Biochemist: The target is the ATP-dependent Clp protease adapter protein ClpS from Nostocales: MSVETIEKRSTTRKLAPQYRVLLHNDDYNSMEYVVQVLMTTVPSITQPQAISIMMEAHTNGLALVITCAQEHAEFYCETLKSHGLSSTIEPDE

The starting binder is this nanobody: QVQLVESGGGSVQPGESLRLSCQASGRKVVYLAMAWYRQAPGKQRELVARIDLLNRIEYGDSAWGRFTISRDNTRNTVYLQMTSLNVEDTAVYYCNGEEPPKRRDEDAYQYWGRGTQVTVSS

Backbone model:
């Protein structure tokens, strides 16, 4: 019996690999400046969210800024660092 | 260019209320610390109220308990609600916007409106 080759068309869309953008605590920048940089760097972040992210980094040393595709995560992280903030990215699993 | 334009000033009698507005253009108020200052003839300009980027509010001694600052990010406007006005509140009221300094030891860049007159007289 011959083996038939079936062309499969995937109907499942896979997200690009996701990365977490992290903000680390620093004692150098003012809290107001950190909030402003977060809002200007990541447009989807509201003022209450930026305040919460800044406070979590201050209190716990680390905060999640956003989870997104690798290219955006790299851009956000580089932009945050260019403004003097401490940021890293890591895979979201 | 950033512009701050005050409105809502006028003449009132003691005990009455006024609401001042400050409309910003060229910069969003959500990115600034916003404040109201006032200056009466022959006196130094003094803080009336300030709301910072963390939504912390500071009131000057003369405003405590009577005035309320608020920020409407959607309308890009800052308000000063003044109640129980007295003759000592007569002054030009100025809107102020302040960029947070990048570093804690840097001077803040500031924007000023032209002011609006409030007159309280019998």
């Amino acid at each position: 019996m011959s083996v038939e080759t079936i062309e499969k068309r995937s109907t499942t869309r896979k997200l690009a690999p996701q990365y977490r953008v992290l903000l680390h605590n620093d004692d150098y920048n003012s809290m107001e400046y950190v909030v402003q940089v977060l809002m200007t760097t990541v447009p989807s972040i509201t003022q209450p969210q930026a305040i919460s992210i800044m406070m979590e980094a201050h209190t716990n040393g680390l905060a999640l800024v956003i989870t997104c595709a690798q290219e955006h995560a790299e851009f956000y992280c580089e932009t945050l660092k260019s403004h003097g903030l401490s940021s890293t990215i890591e895979p979201d699993e | 260019q950033v512009q701050l334009v005050e409105s809502g000033g006028g003449s009132v009698q003691p005990g009455e209320s006024l609401r001042l507005s400050c409309q910003a253009s060229g910069r969003k108020v959500v990115y600034l610390a916003m404040a109201w200052y006032r200056q009466a003839p022959g006196k130094q300009r003094e803080l009336v109220a300030r709301i910072d980027l963390l939504n912390r509010i500071e009131y000057g001694d003369s405003a405590w308990g009577r005035f309320t600052i608020s920020r409407d990010n959607t309308r890009n406007t800052v308000y000063l609600q003044m109640t129980s006005l007295n003759v000592e509140d007569t002054a030009v009221y100025y809107c102020n916007g302040e960029e947070p300094p990048k570093r804690r030891d840097e001077d803040a860049y500031q924007y000023w409106g032209r002011g609006t007159q409030v007159t309280v007289s019998s």

Structural biologist: None of these binders has been made or assayed, so every structure and binding effect is a prediction.

Biochemist: Numbering sequentially along each chain, the first trial is Arg103Met, in the binder's CDR3. What happens?

Structural biologist: It is predicted to be strongly deleterious. Arg103 hydrogen-bonds to the target's Tyr28 and rests against it, whereas the methionine variant cannot be placed reliably on the target. Losing arginine's charged, hydrogen-bonding tip may be the cause. The starting design stays.

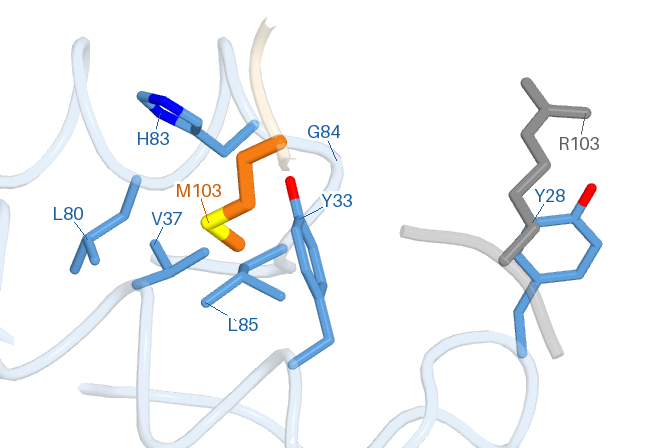
Arg103Met is overlaid on the earlier pose near target Tyr28, Tyr33 and His83, with the old side chain gray, the new one orange and target residues blue. The close-ups each come from a single predicted structure, whose polar contacts are dashed; the text follows the consensus of the predictions, so the two can differ.

Biochemist: What about Lys102Arg, next door?

Structural biologist: That mutation is predicted to be beneficial. Lysine lies against the target's Tyr33. Arginine keeps that contact and adds two kinds of link to a target loop: a hydrogen bond to Asn29 and a backbone-to-backbone bond with Ser30. These probably anchor CDR3 while preserving the positive charge. This becomes the best design so far.

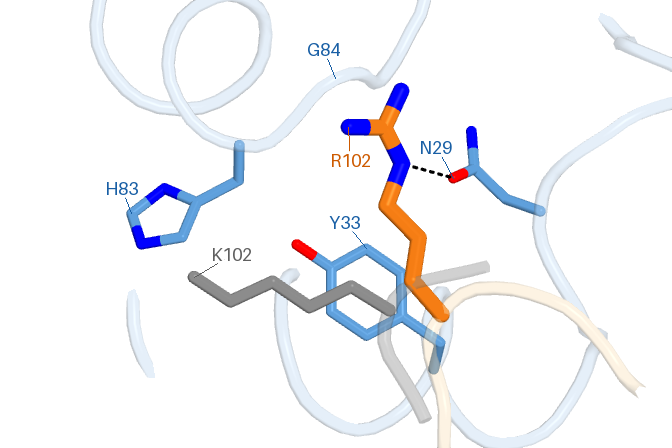
Lys102Arg is shown with target Asn29, Tyr33, His83 and Gly84.

Biochemist: And Arg102Gly, on that new background?

Structural biologist: The prediction is strongly deleterious. Arg102 engages target Asn29, Ser30 and Tyr33, and with glycine no dependable binding arrangement emerges. Glycine has no side chain to pack and may also loosen the loop. Arg102 is kept.

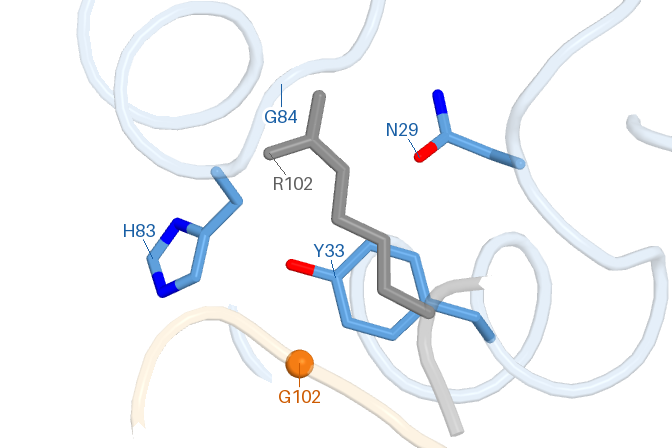
Arg102Gly is overlaid on the earlier pose beside target Asn29 and Tyr33.

Biochemist: How does Leu54Phe fare, in CDR2?

Structural biologist: It is expected to be strongly deleterious. The binder's Leu54 sits against a hydrophobic patch on the target's helices, made of Met31, Val35 and Met54. Phenylalanine also reaches target Glu32 and Ile51, and binder Arg56 gains a salt bridge with Glu32. However, Glu32 loses its packing with binder Asp52 and its backbone hydrogen bond with Leu53, while binder Asn73 loses its bond to target Gln47. The larger ring seems to displace its neighbours, so leucine stays.

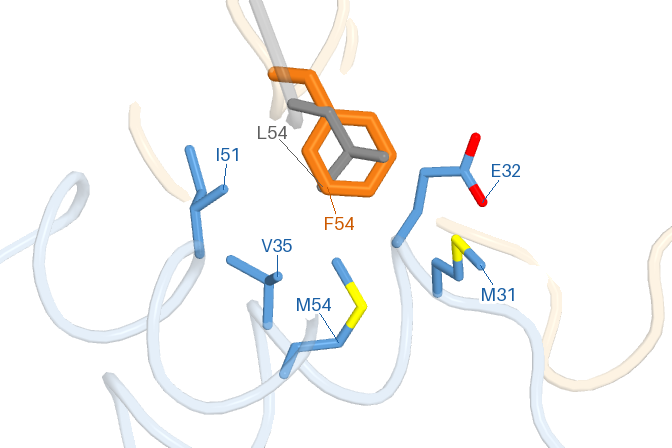
Leu54Phe is shown among target Met31, Glu32, Val35, Ile51 and Met54.

Biochemist: What does Tyr31Asp do in CDR1?

Structural biologist: A strongly deleterious effect is predicted. Tyr31 makes a backbone hydrogen bond with target Gln36 and packs against Gln36 and Met39. Aspartate keeps the bond but loses the packing, and binder Asn73 again lets go of target Gln47. A short, charged side chain is probably a poor partner for methionine's nonpolar surface.

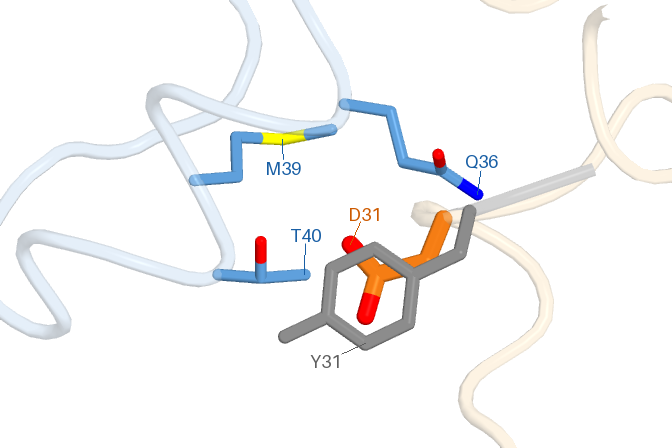
Tyr31Asp is shown with target Gln36, Met39 and Thr40.

Biochemist: And Tyr31Phe, at the same position?

Structural biologist: This too is predicted to be strongly deleterious. The nanobody adopts a different pose, with Phe31 against target Glu32, Val35 and Ile51 instead of Gln36 and Met39. The contacts don't explain why removing just a hydroxyl changes so much.

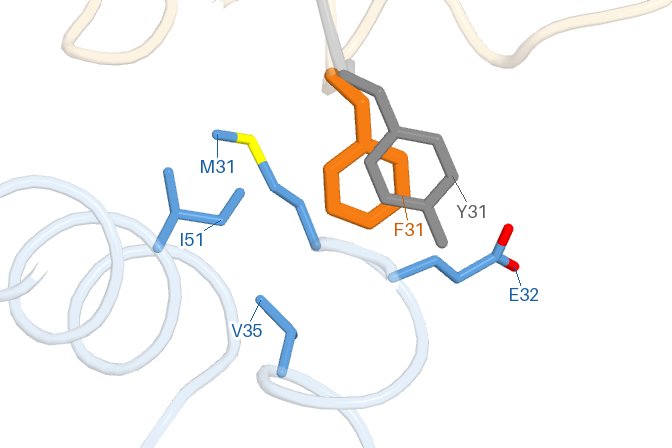
Tyr31Phe is shown near target Glu32, Val35 and Ile51, with the old binder overlaid on the new pose.

Biochemist: Back in CDR3, what comes of Arg103Phe?

Structural biologist: It is computed to be strongly deleterious. In the best design so far, Arg103 leans on target Tyr28, though without the initial hydrogen bond. Phenylalanine could in principle stack on a tyrosine, yet no convincing complex is predicted. Together with the methionine result, this suggests that hydrophobic bulk cannot replace arginine here.

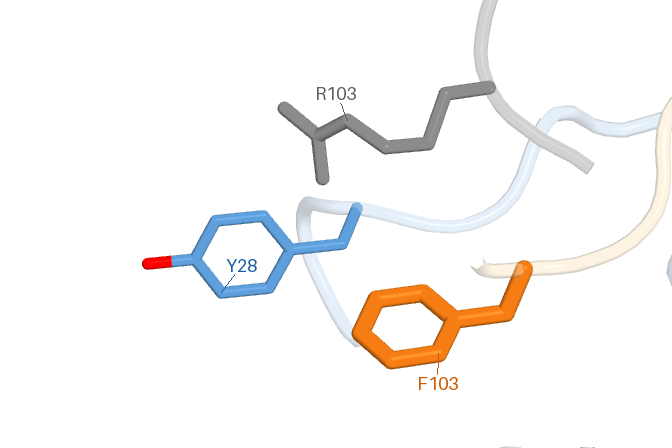
Arg103Phe is overlaid on the earlier pose next to target Tyr28.

Biochemist: How about Pro101Leu, in the same loop?

Structural biologist: That is predicted to be deleterious. Leucine retains proline's backbone hydrogen bond to target Ser30, but the neighbouring binder Arg102 loses its own backbone bond with Ser30. Proline restricts backbone rotation, so it may hold the loop in a shape that serves both residues.

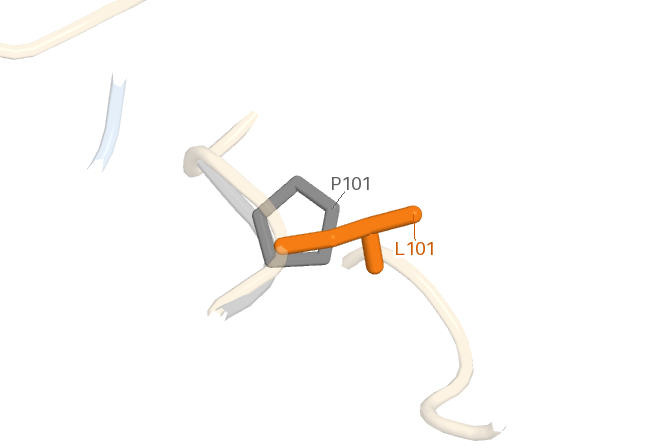
Pro101Leu is shown with no target residue close enough to be drawn.

Biochemist: And Pro101Phe?

Structural biologist: Here the predicted effect is strongly deleterious. Where the proline design bonds to target Ser30, this variant has no trustworthy pose to inspect. Both replacements remove proline's constraint, and the aromatic ring may be harder to accommodate than leucine. Pro101 stays.

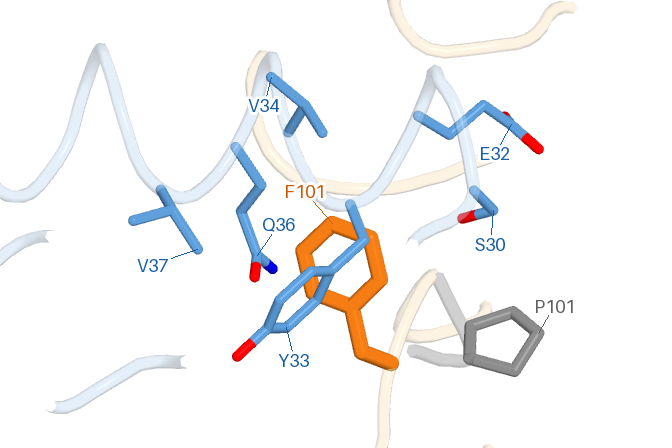
Pro101Phe is overlaid on the earlier pose near target Ser30, Glu32, Tyr33 and Gln36.

Biochemist: What does the Tyr31Leu trial give, in CDR1?

Structural biologist: The mutation is predicted to be beneficial. Leucine keeps the backbone hydrogen bond with target Gln36 and the packing against Gln36 and Met39, so the contacts alone don't explain the gain. Perhaps its branched, nonpolar shape fits this helix better than either aromatic ring, while supplying packing that aspartate cannot. Leu31 joins Arg102 in the best design so far.

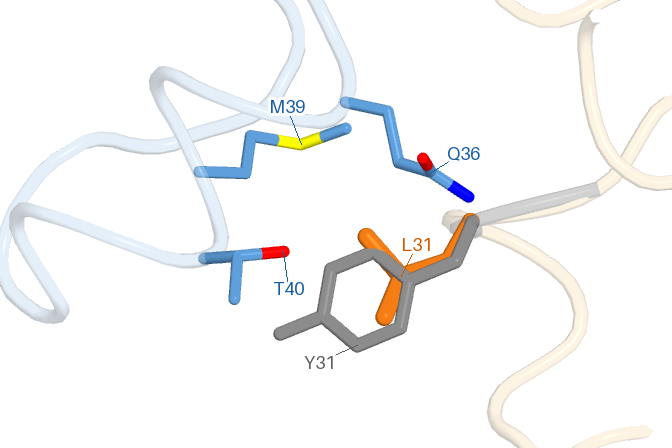
Tyr31Leu is shown with target Gln36, Met39 and Thr40.

Biochemist: What about Asn55Leu, in CDR2?

Structural biologist: A beneficial effect is predicted. Asparagine only grazes target Gln47, whereas leucine settles against both Gln47 and Ile51. The binder's framework residue Arg71 also gains a hydrogen bond to Gln47. Giving Ile51 a hydrophobic partner plausibly helps, and Leu55 is carried forward with Leu31 and Arg102.

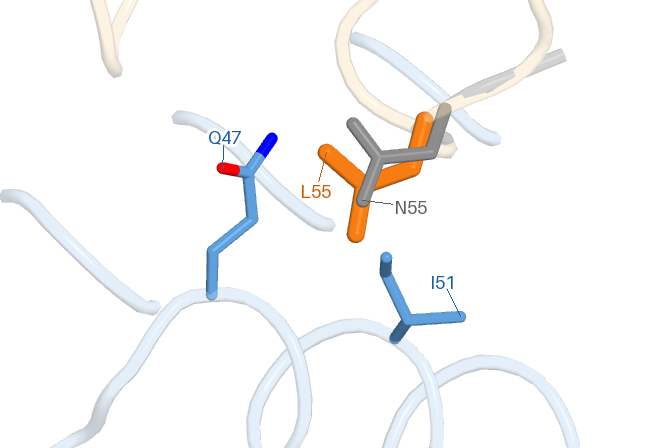
Asn55Leu is shown beside target Gln47 and Ile51.

Biochemist: How does Arg27Pro turn out, in CDR1?

Structural biologist: It is predicted to be strongly deleterious. Arg27 merely brushes target Gln36, and proline makes no consistent contact, but the effects spread. Binder Val30 comes away from target Gln47, and Gln36 loses both its backbone hydrogen bond with binder Leu31 and its packing with Leu53. Proline probably distorts CDR1, which would explain how a marginal residue can matter so much.

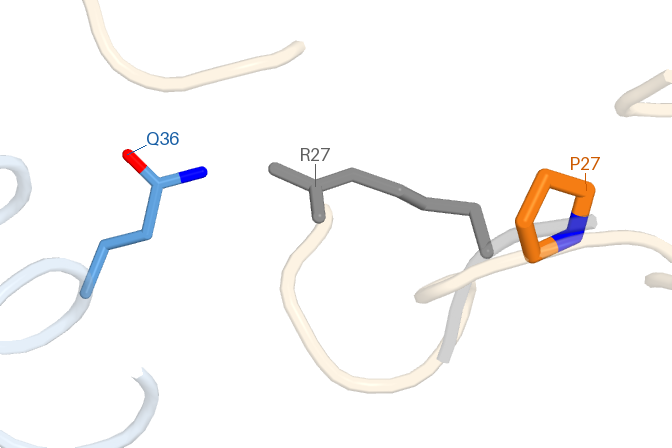
Arg27Pro is shown with target Gln36.

Biochemist: And Glu99Leu, in CDR3?

Structural biologist: The prediction is deleterious. Glu99 hydrogen-bonds to target Gln36, while leucine makes only glancing contact. A carboxylate can accept a hydrogen bond from glutamine's amide and a hydrocarbon cannot, which likely accounts for the loss.

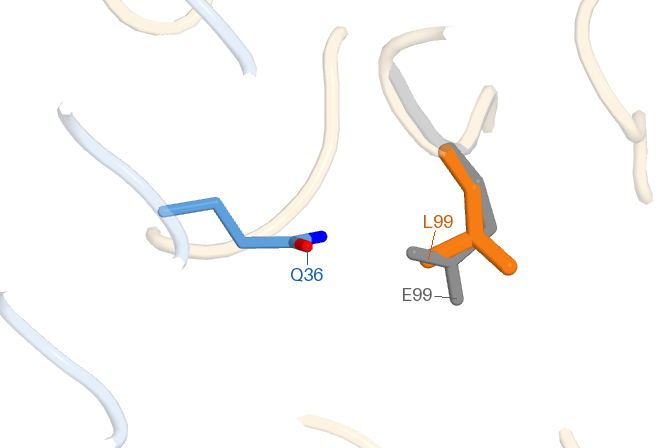
Glu99Leu is shown next to target Gln36.

Biochemist: What follows from Leu53Tyr, in CDR2?

Structural biologist: It is expected to be strongly deleterious. Leu53 makes backbone hydrogen bonds with target Glu32 and Gln47 and packs against Glu32 and Gln36. Tyrosine gives up the Glu32 bond and the Gln36 packing. Binder Asp52 also parts from Glu32, and binder Leu54 from target Met31. Separating those two acids, and a new contact between binder Leu31 and target Thr40, apparently cannot compensate. The ring may be too large for CDR2 to seat closely.

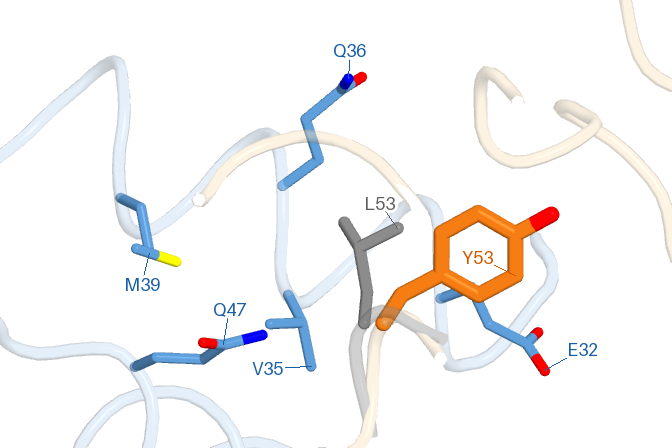
Leu53Tyr is shown among target Glu32, Val35, Gln36, Met39 and Gln47.

Biochemist: What happens with Leu55Phe, further along that loop?

Structural biologist: That mutation is predicted to be deleterious. Phenylalanine keeps leucine's contacts with target Gln47 and Ile51 and adds Pro48, while binder Leu53 gains contact with target Val35. But binder Arg71 loses its hydrogen bond to Gln47. The extra packing seems not to repay that loss, so Leu55 stays.

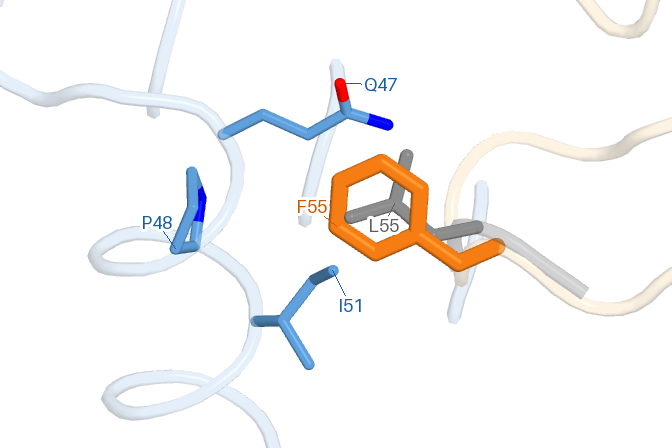
Leu55Phe is shown with target Gln47, Pro48 and Ile51.

Biochemist: And Val30Asp, in CDR1?

Structural biologist: It is predicted to be neutral. Valine touches target Met39 and Gln47, and aspartate keeps only Met39. This suggests that valine's contact with Gln47 contributes little. With no clear gain, Val30 is retained.

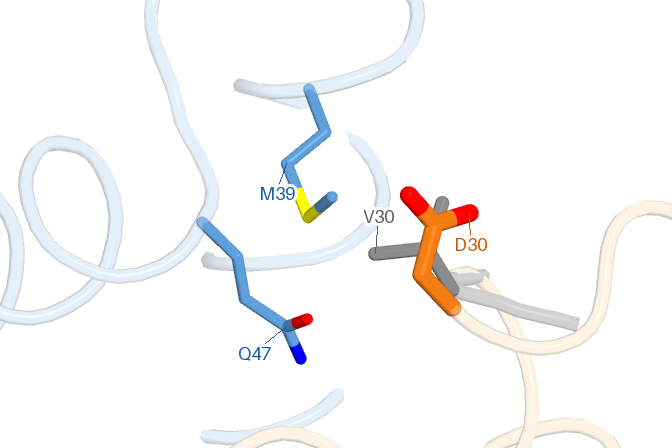
Val30Asp is shown beside target Met39 and Gln47.

Biochemist: Which design is best overall?

Structural biologist: The one carrying Tyr31Leu, Asn55Leu and Lys102Arg. Together they are predicted to be strongly beneficial relative to the start, and the interface is modelled with confidence. Its sequence is: QVQLVESGGGSVQPGESLRLSCQASGRKVVLLAMAWYRQAPGKQRELVARIDLLLRIEYGDSAWGRFTISRDNTRNTVYLQMTSLNVEDTAVYYCNGEEPPRRRDEDAYQYWGRGTQVTVSS

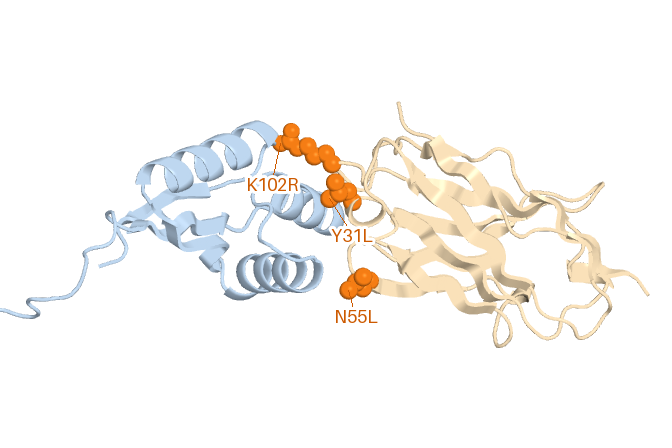
The final complex has the target in pale blue and the binder in pale orange, with the Tyr31Leu, Asn55Leu and Lys102Arg side chains as orange spheres.

Biochemist: So what does this target want from a binder?

Structural biologist: Against its helices, the predictions favor medium-sized aliphatic side chains. Binder Leu31 covers target Gln36 and Met39, Leu53 meets Glu32 and Gln36, Leu54 sits on the Met31, Val35 and Met54 patch, and Leu55 reaches Gln47 and Ile51. The target's glutamines also appear to want polar partners, with binder Glu99 bonding to Gln36 and Arg71 to Gln47.

At the target loop from Tyr28 to Ser30, the predictions favor arginines at binder positions 102 and 103, preceded by Pro101. Binder Pro100 also packs against the target, though no trial probes it, and binder position 30 tolerates aspartate.

They disfavor aromatic rings in place of those four leucines, aspartate at binder position 31, glycine at 102, leucine at 99, and methionine or phenylalanine at 103. Loop shape seems to matter alongside direct contact, with proline favored at 101 and best avoided at 27.